Minibinder substitutions against a putative endoribonuclease L-PSP protein

Target, a putative endoribonuclease L-PSP protein: MSQAVIHNGTVYCSGALGIDPATSKFVDGGPYERTAQALRNLGAVLGAAGSGLDKAVKVTIFLSSMDHYADVNKAYAEAFTSDPKPCRTCVEVAKLPLDAEVEIELVAALV

Starting minibinder, 84 residues: DGDYTRIYPGFYPSKKNLPRLYLREYPDGRKAVVITYEEGGKIKARKAENEEELKKVFKELEKKFEGLDYEEYLKRAKKLLKRV

A model of the two together, with the target as the first chain:
């Protein structure tokens, strides 16, 4: 499965979980730590595509519970420090893969 | 048909802060290995399209990252370039 696809100057990333890709296990901690990890994973994929988190245009956050919202927002704010910020949607879903607490997908520009 | 450049996973080392490998595949079937790492809080990326470029990149990164196994990285990266 592609982790990202580039078309017409736009990078489309597959959703990322708070998983250490070397072990395929969730990192220790809760939604804050797992959001930070998911964003690090996305940042690496974007770098491989020739882009970066600072070029994100739309971010979608899927939560297993809105109870995670504050911790997720904290990690998110630490990762997206450039202006203008990307557009964002955050929703609660019935279930995520591997019973994840958070999944993040994004779309970024190349330039 | 909308064939695109695609990014695939390549190699994720178990040691923290070591570079990751990704495979970049272009619409015409050409391949590159992309090596990503963190430096100064930012993601950096190097691209290599053949064995000579891979050797150059990993020799440089071996000096920068303690614990980087040159032979393992070169072996894994060459395999990615030959993936069908």
């Amino acid at each position: 499965m592609s982790q990202a696809v580039i078309h017409n100057g736009t990078v489309y990333c597959s959703g990322a979980l708070g998983i250490d890709p070397a072990t395929s296990k969730f990192v220790d901690g809760g939604p804050y730590e797992r959001t930070a990890q998911a964003l690090r994973n996305l940042g690496a994929v974007l770098g491989a595509a020739g882009s970066g988190l600072d070029k994100a245009v739309k971010v979608t956050i899927f939560l297993s519970s809105m109870d995670h919202y504050a911790d997720v927002n904290k990690a998110y704010a630490e990762a997206f420090t450039s202006d203008p910020k990307p557009c964002r949607t955050c929703v609660e879903v019935a279930k995520l893969p591997l019973d994840a607490e958070v999944e993040i997908e994004l779309v970024a520009a190349l330039v | 048909d909308g064939d695109y450049t695609r990014i695939y996973p390549g190699f994720y080392p178990s040691k923290k802060n070591l570079p990751r490998l990704y495979l970049r595949e272009y619409p015409d079937g050409r391949k590159a290995v992309v090596i990503t790492y963190e430096e100064g809080g930012k993601i950096k990326a190097r691209k290599a399209e053949n064995e000579e470029e891979l050797k150059k990149v990993f020799k440089e990164l071996e000096k920068k990252f303690e614990g980087l196994d040159y032979e393992e990285y070169l072996k894994r990266a060459k395999k990615l370039l030959k993936r069908v």

The site comprised the target's N-terminal segment and strand (Met1 to His7), a loop (Pro21, Ala22) and a helix (Gln37 to Ala49). Binder strand 1 paired with the target strand through backbone hydrogen bonds, while side chains from strands 2 to 4 faced the helix. All structures and binding outcomes here came from computation rather than experiment. Each design was made from the running best, initially the starting sequence, and all substitutions were in the binder.

Design 1. According to the prediction, p.Arg20Phe made the binder worse at holding the target. On strand 2, Arg20 had hydrogen-bonded to target Asn41 and rested against Ala44. Phenylalanine kept target Ala44 and reached Pro21, and binder Asn17 met target Arg40. The ring could not replace the hydrogen bond, a loss that probably outweighed the new packing.

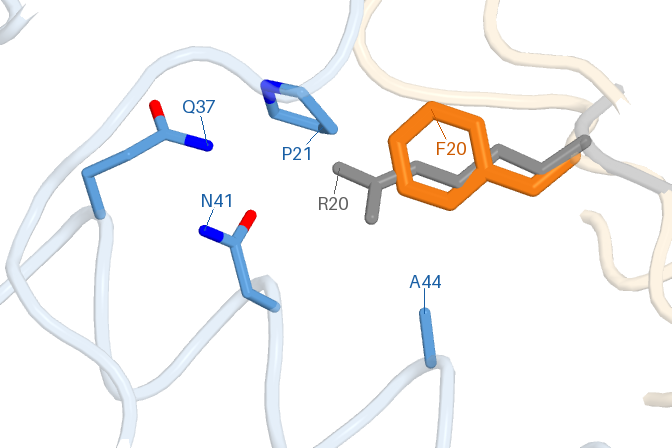
The p.Arg20Phe substitution, old side chain gray and new orange, with target Pro21, Gln37, Asn41 and Ala44 in blue. Each close-up shows one of several predicted models, with close polar atoms joined by dashes; some don't hold up in repeat predictions, and the text doesn't count them.

Design 2. Logged p.Thr5Leu against the running best: predicted worse. This strand 1 position kept its backbone hydrogen bond and packing with target Ile6, which binder Ile7 now also touched. The contacts did not explain the decline, though β-branched threonine may have suited the strand better.

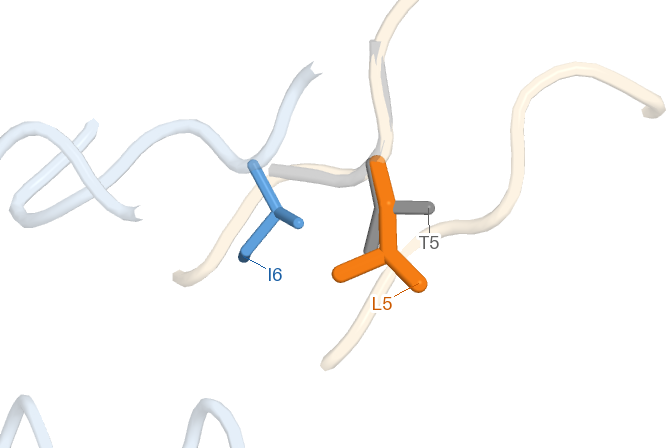
The p.Thr5Leu substitution beside target Ile6.

Design 3. After p.Val34Thr/p.Ile43Leu, the predicted affinity was lower. Position 34, on strand 3, still met target Ala48, and position 43, on strand 4, added target Ala44 to its Gly43 contact. A hydroxyl in a nonpolar patch or the loss of β-branching at 43 could have been responsible, but neither substitution was tested alone.

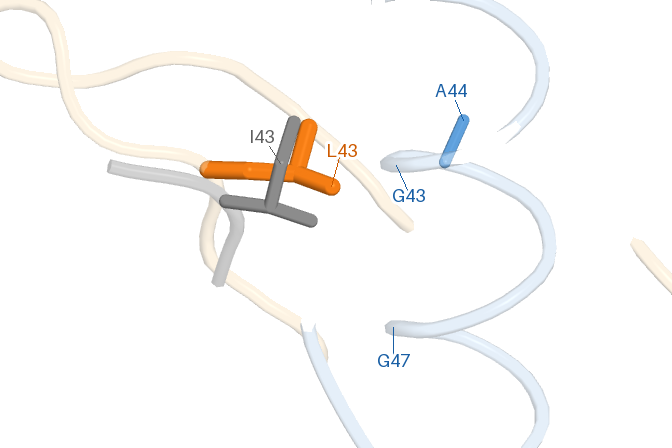
The p.Ile43Leu substitution with target Gly43, Ala44 and Gly47.

Design 4. Assessed p.Ala45Gln; the modelled binder underperformed the running best. On strand 4, alanine had only grazed target Gly47, and glutamine merely brushed Gly47, Ala48 and Gly50. The longer polar side chain apparently found no partner to repay its confinement beside the helix.

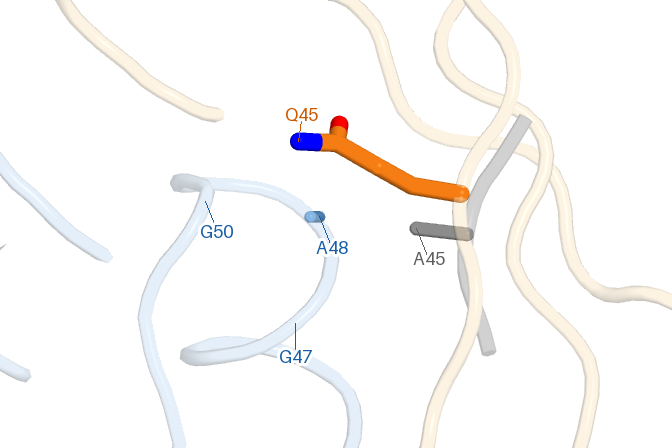
The p.Ala45Gln substitution near target Gly47, Ala48 and Gly50.

Design 5. According to the prediction, p.Pro9Ala/p.Tyr12Met made the binder better at holding the target. On strand 1, Ala9 retained proline's contact with target Gln3. In the following loop, Met12 stayed against target Pro21 but gave up tyrosine's Ala22 contact and hydrogen bond to Gln3. Binder Ala45 also settled against target Gly47. Greater flexibility may have eased the fit, but the two effects could not be separated. Both substitutions were carried forward.

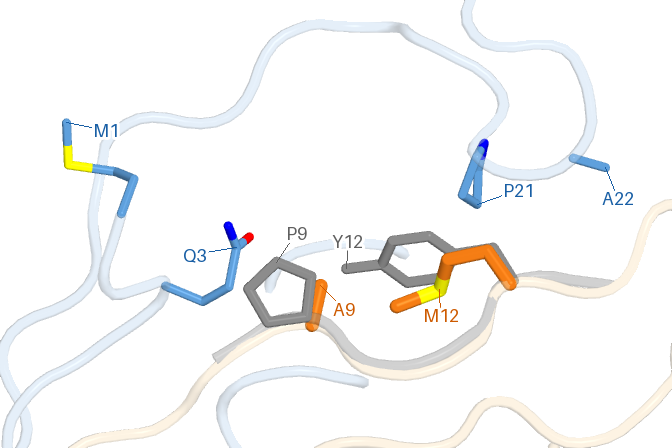
The p.Pro9Ala/p.Tyr12Met substitutions with target Met1, Gln3, Pro21 and Ala22.

Design 6. Logged p.Ile43Tyr against the running best: computed to be worse. Where isoleucine had met target Gly43, tyrosine also covered Arg40 and Ala44 and hydrogen-bonded to the Arg40 backbone. Binder Ala45, however, lost target Gly47, suggesting that the ring altered how strand 4 sat on the helix.

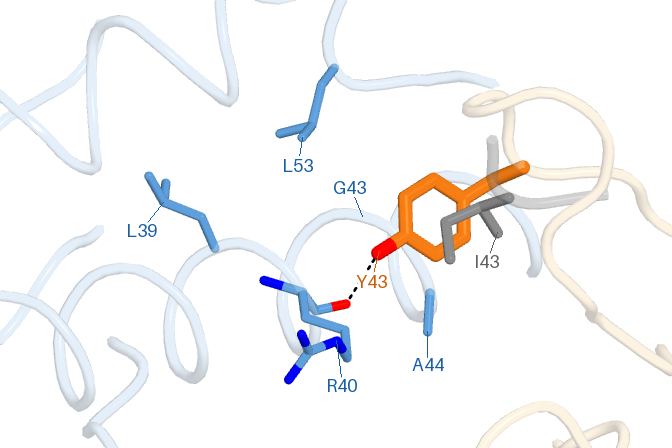
The p.Ile43Tyr substitution with target Arg40, Gly43 and Ala44.

Design 7. After p.Arg24Lys, the expected affinity was about the same. This strand 2 position lost its hydrogen bond to the target Ala48 backbone, and lysine only skimmed Ile6, Ala48 and Ala49. Binder Ala45 lost target Gly47, while binder Glu38 gained a salt bridge to target Arg40 that perhaps offset the losses. Arginine was retained.

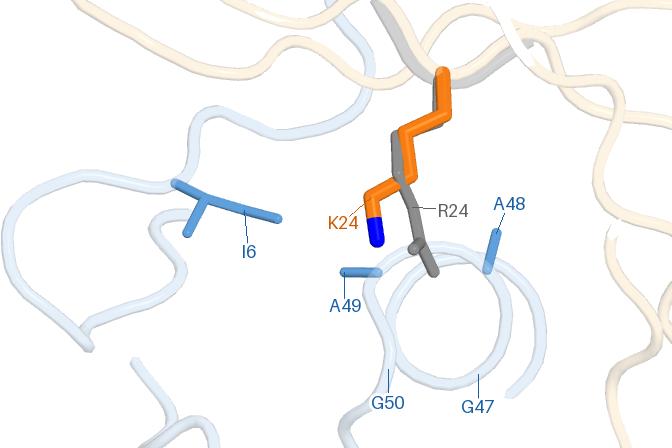
The p.Arg24Lys substitution near target Ile6, Ala48 and Ala49.

Design 8. Assessed p.Arg6His; the binder was predicted to outperform the running best. Like arginine at this strand 1 position, histidine hydrogen-bonded to target Ser2 and lay against Val5. The contacts left the gain unexplained, although a less flexible side chain might make them at lower entropic cost. His6 was carried forward.

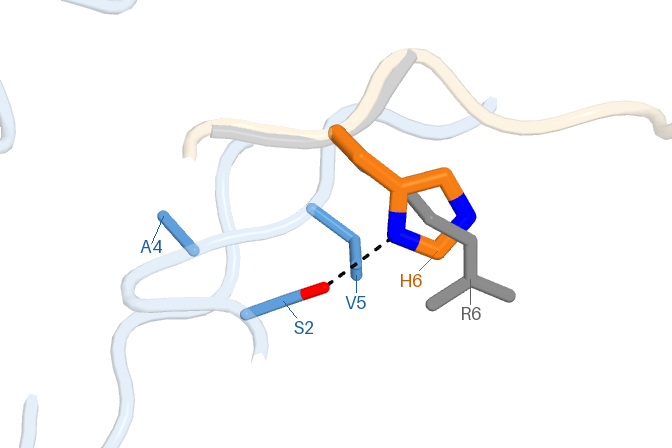
The p.Arg6His substitution with target Ser2, Ala4 and Val5.

Design 9. According to the prediction, p.Glu38Trp improved the binder's hold on the target. On strand 3, glutamate had scarcely reached target Arg40, whereas tryptophan packed against it. Binder Ile43 gained target Ala44. A broad indole ring suits arginine's flat, charged head and aliphatic stem, which plausibly outweighed a new like-charge approach between binder Arg20 and target Arg40. Trp38 was carried forward.

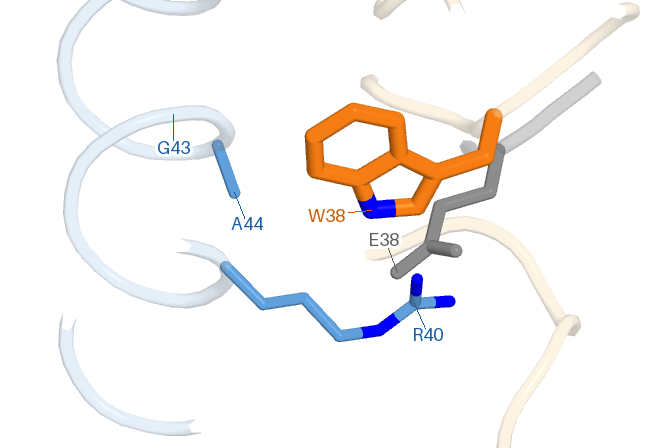
The p.Glu38Trp substitution with target Arg40, Gly43 and Ala44.

Design 10. Logged p.Asp3Asn against the running best: predicted roughly equivalent. Aspartate in the binder's N-terminal loop had made only glancing contact with target His7, and asparagine had no consistent partner. The charge seemed to matter little at this edge, and Asp3 stayed.

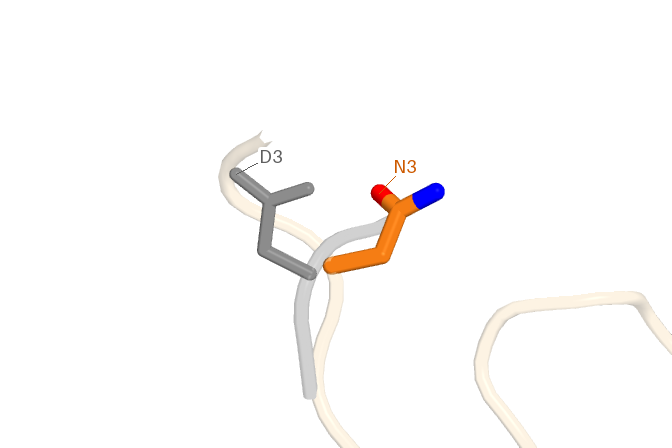
The p.Asp3Asn substitution, with no target residue near enough to draw.

Design 11. After p.Tyr4Arg, the computed affinity was essentially unchanged. The loop tyrosine had leaned on target His7, and arginine met both Val5 and His7. Binder Asp3 gained packing and a hydrogen bond with target His7, but binder Ile43 lost target Gly43. These shifts may have cancelled, and Tyr4 was kept.

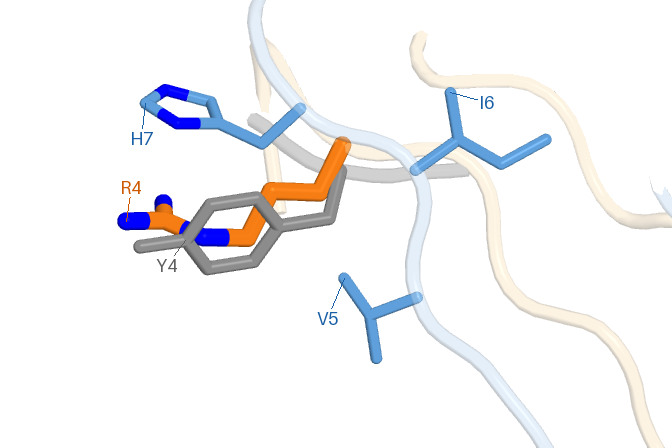
The p.Tyr4Arg substitution beside target Val5, Ile6 and His7.

Design 12. Assessed p.Thr5Arg/p.Asn17Phe; the modelled binder fell far below the running best. Thr5 had paired with target Ile6, and Asn17, in a binder loop, had hydrogen-bonded to target Arg40. The variant could not be placed reliably on the target, so its contacts were unknown. Disturbed strand pairing, loss of the loop's hydrogen bond or both might have contributed.

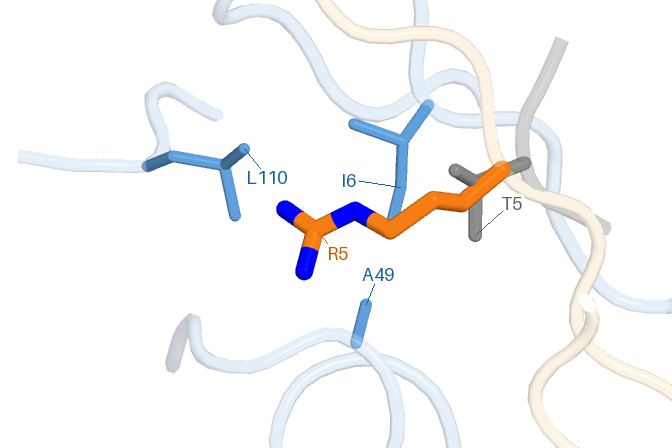
The p.Thr5Arg substitution with target Ile6, Ala49 and Leu110.

Design 13. According to the prediction, p.Ile7Leu made the binder far worse at holding the target. Leucine preserved strand 1's backbone hydrogen bonds to target Gln3 and Ala4 and its packing against Ala4, Ala48 and Ala49. Only the contact between binder Ile43 and target Gly43 disappeared, hardly explaining so large a drop. Isoleucine's shape and strand preference may have mattered where the target's strand and helix met.

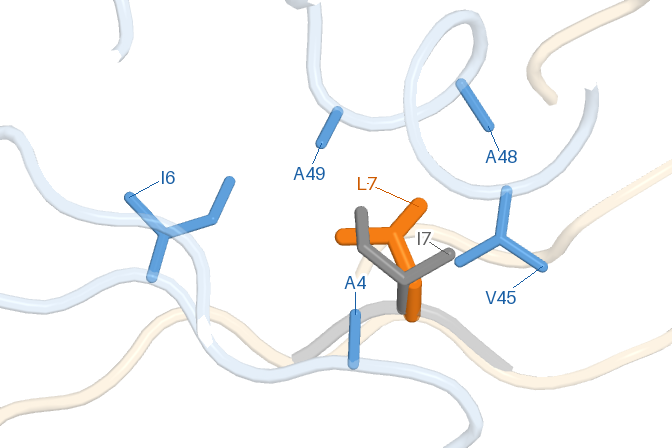
The p.Ile7Leu substitution among target Ala4, Ile6, Val45, Ala48 and Ala49.

Design 14. Logged p.Lys16Trp against the running best: predicted worse. The loop lysine had hardly touched target Arg40, while tryptophan packed against it and added a hydrogen bond involving the backbone. These gains did not account for the result; the bulky ring possibly strained the loop.

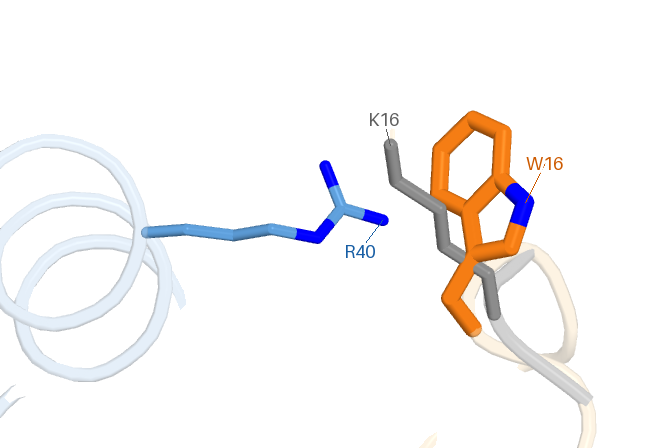
The p.Lys16Trp substitution beside target Arg40.

Design 15. After p.Thr36Val, the predicted affinity was higher. On strand 3, threonine had contacted target Ala48, and valine covered both Ala44 and Ala48, although binder Ile43 lost target Ala44. Exchanging a hydroxyl for a methyl preserved the branched shape and probably matched the nonpolar alanines better. Val36 was carried forward.

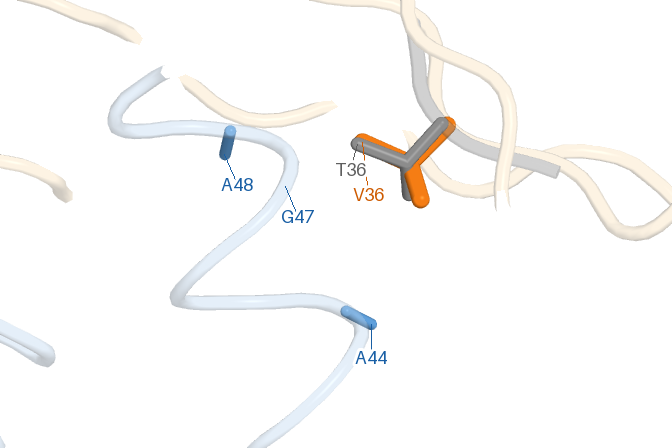
The p.Thr36Val substitution with target Ala44, Gly47 and Ala48.

Design 16. Assessed p.Tyr8Phe; in the model, the binder performed much like the running best. Either ring on strand 1 lay against target Met1 and Ser2, suggesting that the hydroxyl contributed little. Tyr8 was retained.

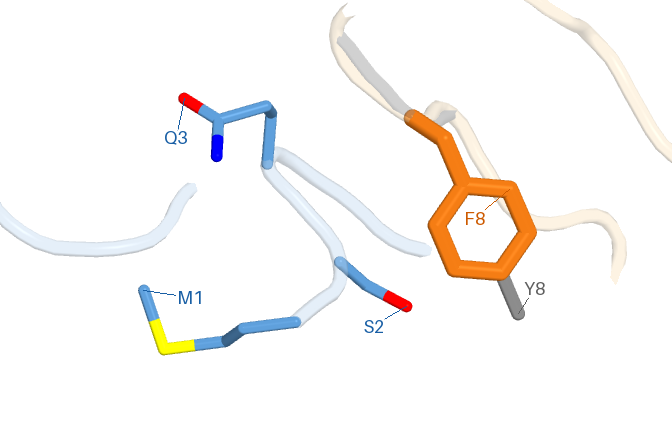
The p.Tyr8Phe substitution with target Met1, Ser2 and Gln3.

Design 15 was the best overall, carrying p.Arg6His/p.Pro9Ala/p.Tyr12Met/p.Thr36Val/p.Glu38Trp. It was predicted to bind far better than the starting minibinder, and its interface was modelled with confidence.

Final sequence: DGDYTHIYAGFMPSKKNLPRLYLREYPDGRKAVVIVYWEGGKIKARKAENEEELKKVFKELEKKFEGLDYEEYLKRAKKLLKRV

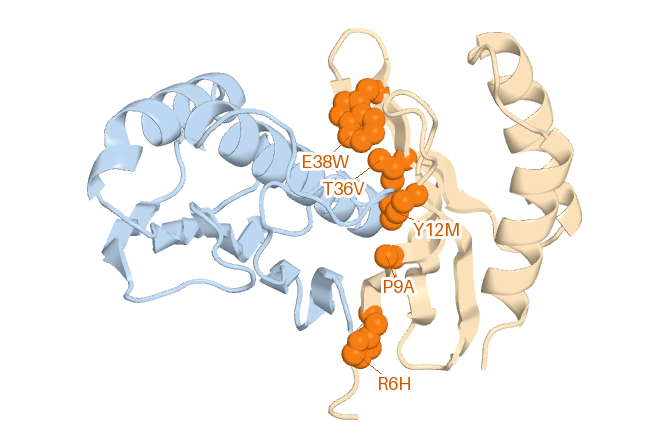
The final complex, target pale blue and binder pale orange, with side chains that differ from the start as orange spheres.

The predictions favored a binder that paired with the target's N-terminal strand and covered the helix's alanines with closely fitting nonpolar groups. Binder Thr5 and Ile7, both β-branched, supplied the pairing, with His6 bonding to target Ser2 and either tyrosine or phenylalanine serving at position 8. Binder Tyr22, Val34 and Val36 covered the patch around target Ala44 and Ala48, and the large aromatic Trp38 lay against target Arg40 and Ala44. Binder Arg20 and Arg24 donated hydrogen bonds to the helix, although lysine was tolerated at 24. Binder Ala9 and Met12 were favored as a pair.

The predictions argued against leucine at binder position 5 and especially 7, phenylalanine at 20, and larger side chains such as Trp16, Tyr43 and Gln45. They also disfavored p.Val34Thr/p.Ile43Leu and, strongly, p.Thr5Arg/p.Asn17Phe. Added contacts alone were a poor guide, since several designs gained them and still lost predicted affinity.